Researcher: The target is an Lsr2 dimerization domain-containing protein from Nonomuraea: MLVVIETITDDFDGSEPASTVPVTYKGYSFEIDLSREREAELDQKMAPYITHGRRVTNPRSTASVTAQRRLAEAPKIRAWAKANGIAVNDFGFIRRDVVAAYRAAIEAA

The starting nanobody, numbered sequentially along its chain, is: QVQLQESGGGLVQAGGSLRLSCAASGSISSDGTWTWYRQAPGKQREWVATMVPGYPVLYASSVEGRFTLSRDNAKNTVYLQMNSLKPEDTAVYYCNLDQYGTKYWGQGTQVTVSS

Structure prediction before any mutation:
Amino acid sequence: MLVVIETITDDFDGSEPASTVPVTYKGYSFEIDLSREREAELDQKMAPYITHGRRVTNPRSTASVTAQRRLAEAPKIRAWAKANGIAVNDFGFIRRDVVAAYRAAIEAA
Amino acid sequence: QVQLQESGGGLVQAGGSLRLSCAASGSISSDGTWTWYRQAPGKQREWVATMVPGYPVLYASSVEGRFTLSRDNAKNTVYLQMNSLKPEDTAVYYCNLDQYGTKYWGQGTQVTVSS
């Protein structure tokens, strides 16, 4: 039996595994494939701006609603991840796969 | 529209192994999130493992190190390799695919682990 696993590589250096990260910045929407380490680095670099910025609470799209849900869930996701031995950063954005696993776990109950 | 079918369940002695399959038909995205759940009689459905494309698979602590989730993209099939099985792993195992916010479920496959 042949098993084929598709692999996404980091757009900067080709390292793997990587994931596709959607980004909207100053009205430009694009995707970039980032390794786990580079995505974590981006999350850390963005954290001060998120912390000191003024939040916009008027969501107008499904993507905006999704981002607000992630922010509201963050403390619960980190606690859940720790209880399951899953590594997460202490602040900033939580990796998409951890968010997805958390949501799958709470929907099971 | 998507249809999922689990297979590979059965009766196995404790310490044994099984490989479950979840074959998908229909319009399948490479970006979908695959999850295995299980449900023992009289208990709530329990999360087992989740695969988001491009990320390492995440497992429930109760199965980590014993179960491995993998995907065959050419066949739109995911597998759950279950090693070192215990009686508490006895359950109906369900495959789930979430793509574009829509969730699809299989009918489940029974795994029974005897001591």

Where does it sit?

Modeller: Mainly on the target's C-terminal helices. Binder Y55 lies against target R95, R96 and D97, L58 against I86, D97, V98 and A101, and W47 against W80, A101, A104 and A105. Binder K103 forms a salt bridge with target E107. Every structure and binding outcome here comes from computation, not experiment.

Researcher: How does Y59T, in CDR2, change binding?

Modeller: Predicted binding stays about the same. Either side chain only grazes target N84, so the ring seems dispensable. The starting design stays.

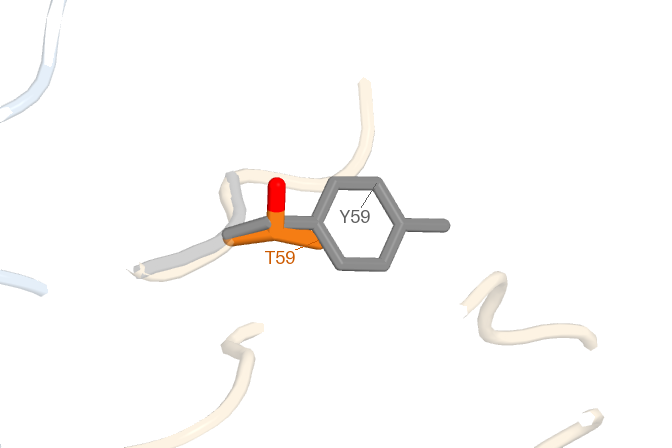
Y59T, with no target residue near enough to draw; close-ups show old side chains gray, new ones orange and target residues blue. Dashes in these pictures mark polar contacts in a single prediction; the text counts only contacts that most of the models share.

Researcher: Would S30T in CDR1 with Y100K in CDR3 make the binder better?

Modeller: Probably, yes, by a large predicted margin. Neither old residue has a steady contact. Now the pose shifts: T30 hydrogen-bonds to the backbone of target E6 and I8 and packs against T7, while K100 forms a salt bridge with E6. Binder G26 also pairs backbone to backbone with target L2 and V4, suggesting that CDR1 lines up along the target's N-terminal strand. Neither substitution can be credited alone, and both are kept.

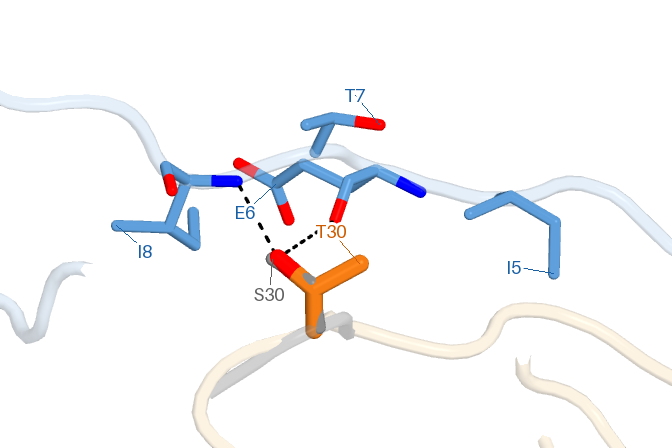
S30T beside target I5, E6, T7 and I8.

Researcher: With T33Y added in CDR1, does it hold on as well?

Modeller: Yes, and the prediction is better still. Threonine hardly reaches target A100, whereas tyrosine packs against A100 and R96 and hydrogen-bonds to R96. The longer side chain apparently spans a gap to the helix. This becomes the best design so far.

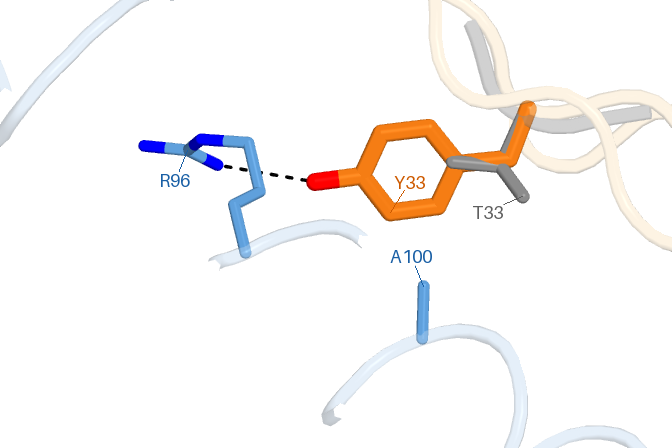
T33Y beside target R96 and A100.

Researcher: What does G54I do in CDR2?

Modeller: It sharply erodes predicted binding and is dropped. The glycine backbone hydrogen-bonds to target R36, but isoleucine makes no steady contact. The pose shifts, and binder G26 loses its strand pairing. The loop may need glycine's flexibility or small size.

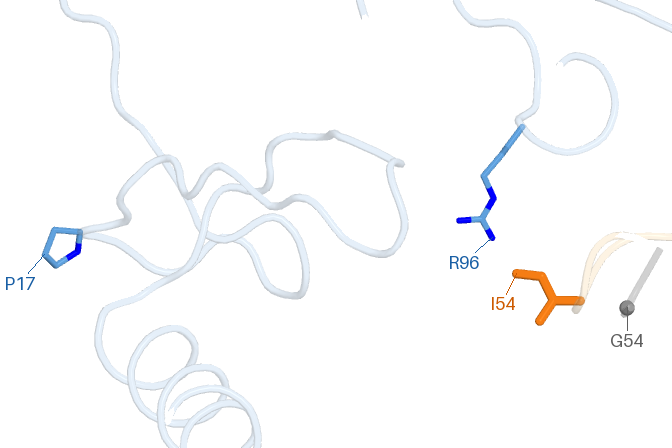
G54I beside target P17 and R96.

Researcher: Would S29N with Y33A, both in CDR1, help?

Modeller: Probably not; the mutant is predicted to be worse, so neither is kept. Position 29 only brushes the target either way, while alanine gives up the tyrosine's contacts with target R96 and A100. That loss is the likelier cause, though the pair doesn't isolate it.

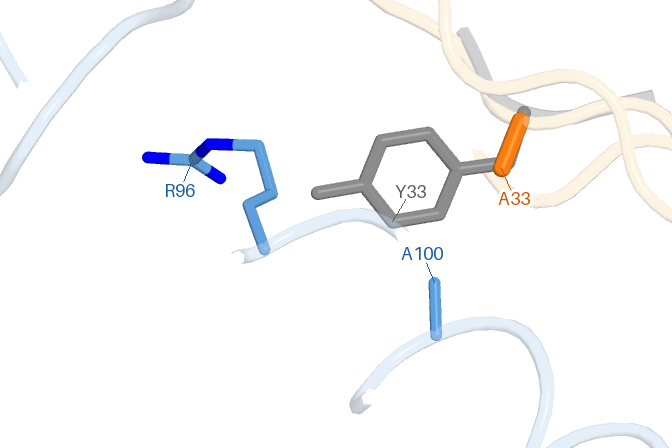
Y33A beside target R96 and A100.

Researcher: Does the S29R mutant hold on as well as the best design so far?

Modeller: Yes, and more tightly in the model. Where serine skims target E6 and I8, arginine packs against both, forms a salt bridge with E6 and hydrogen-bonds to T20. Binder K100 switches from E6 to target E31, so each positive side chain has its own acidic partner, which plausibly helps. S29R is carried forward.

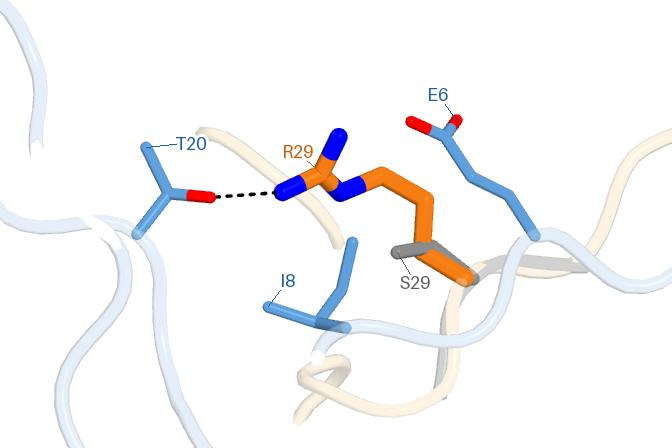
S29R beside target E6, I8 and T20.

Researcher: How do I28W in CDR1 and L58V in CDR2 affect binding?

Modeller: They weaken it in the prediction and are set aside. Tryptophan keeps the backbone bonds to target V4 and E6 and the packing on I5, but nearby binder G26 loses its pairing. The shorter valine no longer reaches target V98. Either change could be responsible.

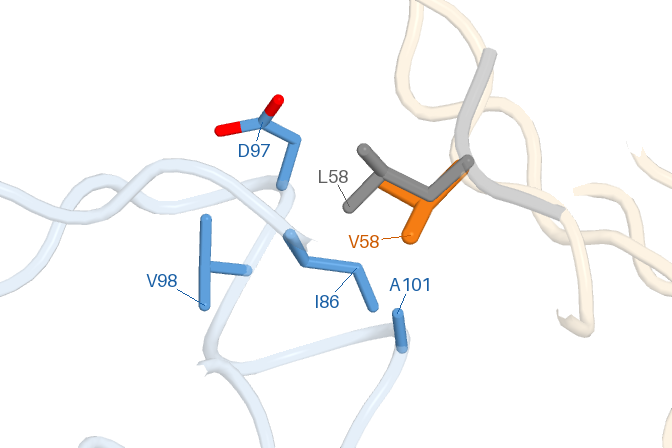
L58V beside target I86, D97, V98 and A101.

Researcher: Would Y33F be an improvement?

Modeller: Probably not; modelled binding is worse. Phenylalanine still packs against target R96 and A100 but cannot hydrogen-bond to R96. Only the hydroxyl is removed, so it appears to matter, and tyrosine stays.

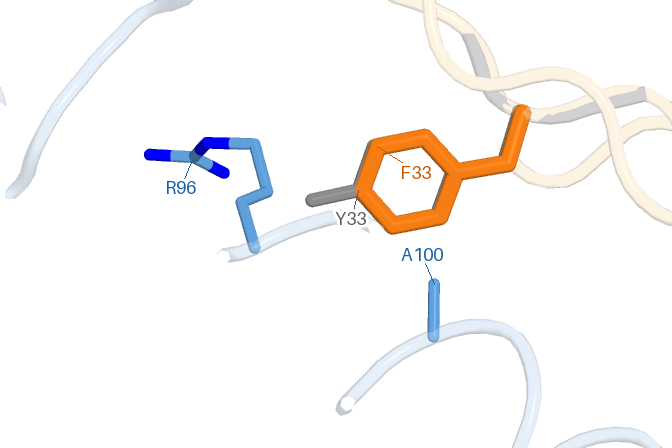
Y33F beside target R96 and A100.

Researcher: Does the binder keep its grip with D31R in CDR1?

Modeller: No, it is predicted to hold far less well. Aspartate packs against target I8 and S19 and hydrogen-bonds to the T20 backbone. Arginine gains a salt bridge with target D33, but its neighbours suffer: binder G26 loses its bond to target L2, I28 its packing on I5, and R29 its packing on I8. The new bridge seemingly cannot repay a disturbed loop, so aspartate stays.

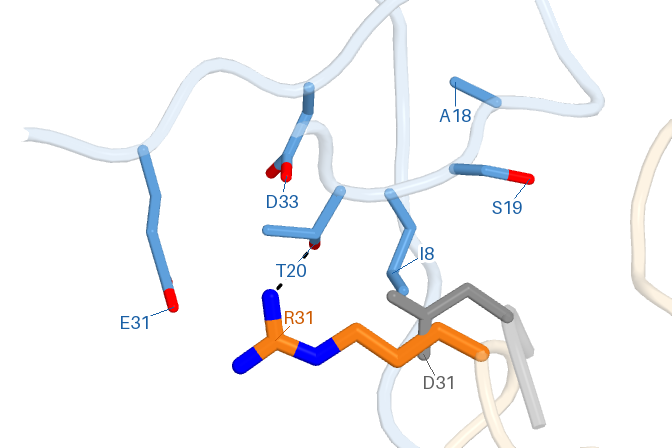
D31R beside target I8, S19, T20 and D33.

Researcher: What does I28M do to binding?

Modeller: It leaves predicted binding roughly as is. Methionine keeps the backbone bonds to target V4 and E6, which need no particular side chain, and still packs on I5. Binder R29 and T30 each lose some contact with E6, at no evident cost. Isoleucine is retained.

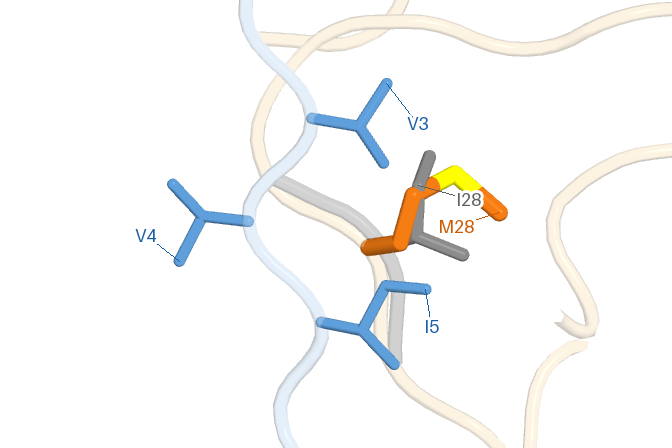
I28M beside target V3, V4 and I5.

Researcher: Would S27R in CDR1 with Y55T make a better binder?

Modeller: Probably not; the pair is computed to be worse and is left out. Position 27 stays marginal. Binder Y55 by now packs against target R36, R95, R96 and D97; threonine adds a hydrogen bond to D97 but loses R95 and R96. Losing the broad ring may be the cost, though S27R could contribute.

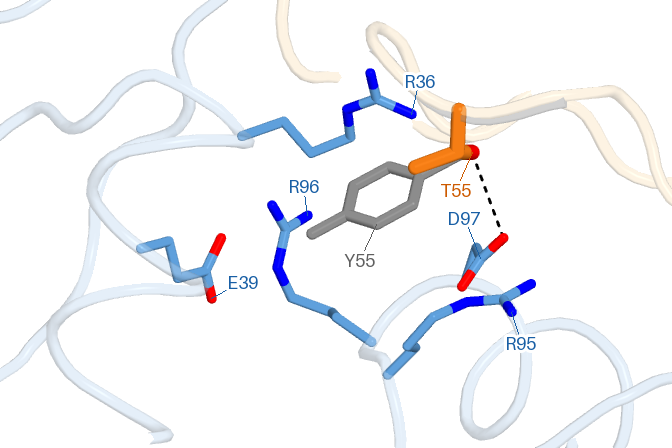
Y55T beside target R36, R95, R96 and D97.

Researcher: Does the Y33M mutant hold on as well as before?

Modeller: No, less well by the prediction, so it is not kept. Methionine touches target A100 but loses both the packing and the hydrogen bond with R96. Hydrophobic bulk alone seems insufficient here.

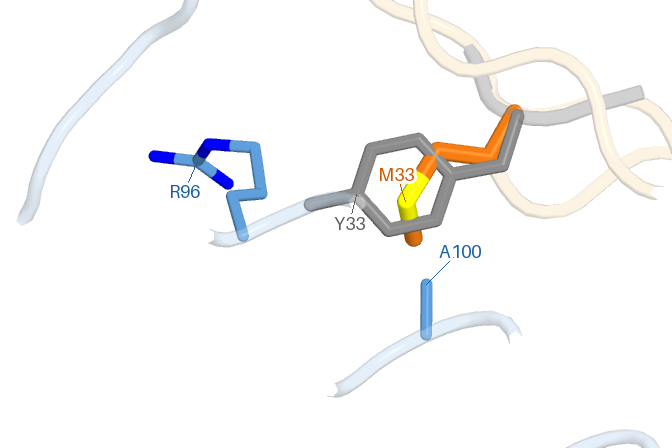
Y33M beside target R96 and A100.

Researcher: How does I28L with Y55R change things?

Modeller: Predicted binding falls steeply, and both are dropped. Leucine preserves the strand contacts and adds target V3. Arginine, however, brings positive charge close to target R36 and R95 and loses packing on R95 and R96. Repulsion is a reasonable suspect, but it isn't isolated, and binder R29 and T30 also lose contacts with target E6.

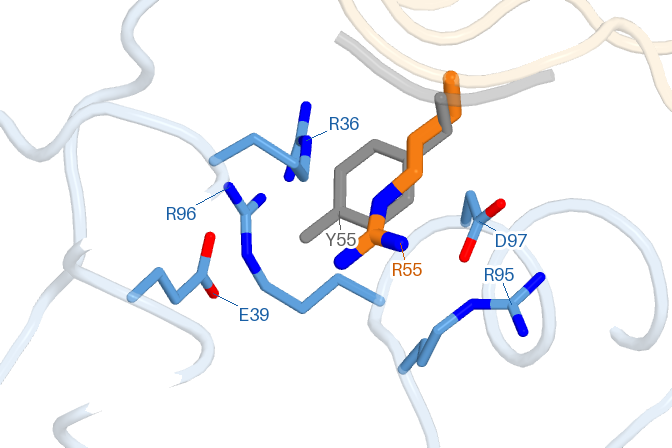
Y55R beside target R36, R95, R96 and D97.

Researcher: Would Y55I alone help?

Modeller: Probably not; it is predicted to be far worse, and tyrosine stays. The model cannot place this mutant reliably, so there are no new contacts to interpret. A flat ring may suit the target's arginines better than a branched side chain does.

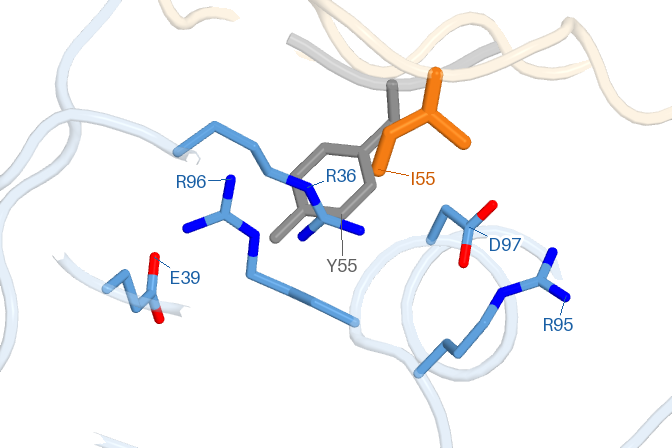
Y55I beside target R36, R95, R96 and D97.

Researcher: Does the binder hold on as well with R29N?

Modeller: No, its predicted hold is weaker. Asparagine only grazes target E6, giving up the salt bridge, the I8 packing and the T20 hydrogen bond. Binder K100 also loses target E31. Arginine's reach and charge both seem useful, so it remains.

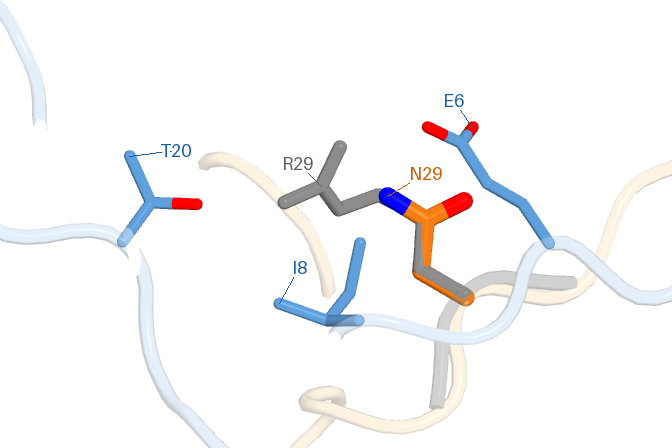
R29N beside target E6, I8 and T20.

Researcher: What is the effect of S27T?

Modeller: Predicted binding is essentially unchanged. Serine brushes target V4, and threonine brushes V4 and E6, so the extra methyl finds little to do. Serine stays.

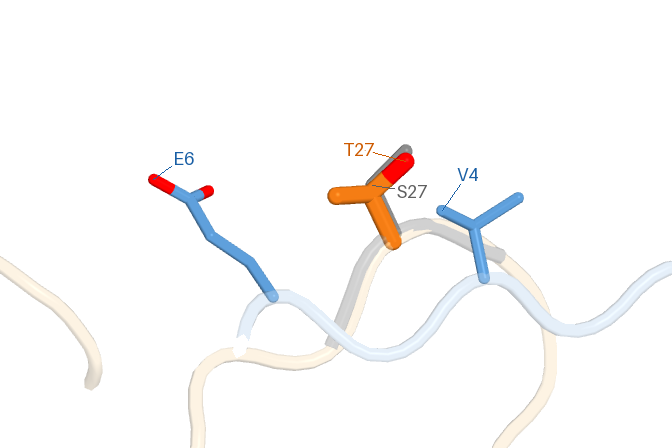
S27T beside target V4 and E6.

Researcher: Which design is best overall?

Modeller: The one carrying S29R, S30T, T33Y and Y100K, with a confidently modelled interface and far better predicted binding than the start: QVQLQESGGGLVQAGGSLRLSCAASGSIRTDGYWTWYRQAPGKQREWVATMVPGYPVLYASSVEGRFTLSRDNAKNTVYLQMNSLKPEDTAVYYCNLDQKGTKYWGQGTQVTVSS

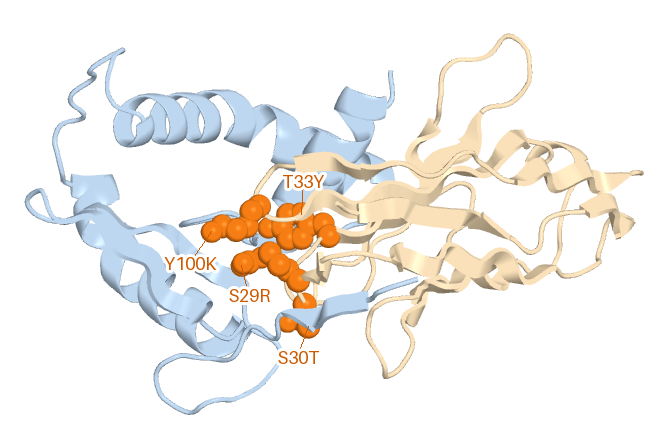
The final complex, target pale blue and binder pale orange, with side chains that differ from the start as orange spheres.

Researcher: So what does this target want from a binder?

Modeller: The predictions favor gripping two surfaces at once. Along the target's N-terminal strand, they favor backbone pairing through binder G26, I28 and T30, a long positive R29 facing target E6, and K100 facing target E31. On the helical side, they favor tyrosine at binder 33, hydroxyl included, for target R96, and tyrosine at 55 among the target's arginines, with W47 and L58 covering the hydrophobic patch around target A101.

Modest changes at binder 27, 28 and 59 look tolerated. The predictions argue against bulk in place of G54, arginine in place of D31, and giving up either tyrosine at 33 or 55, particularly for a branched hydrophobic or positive side chain at 55.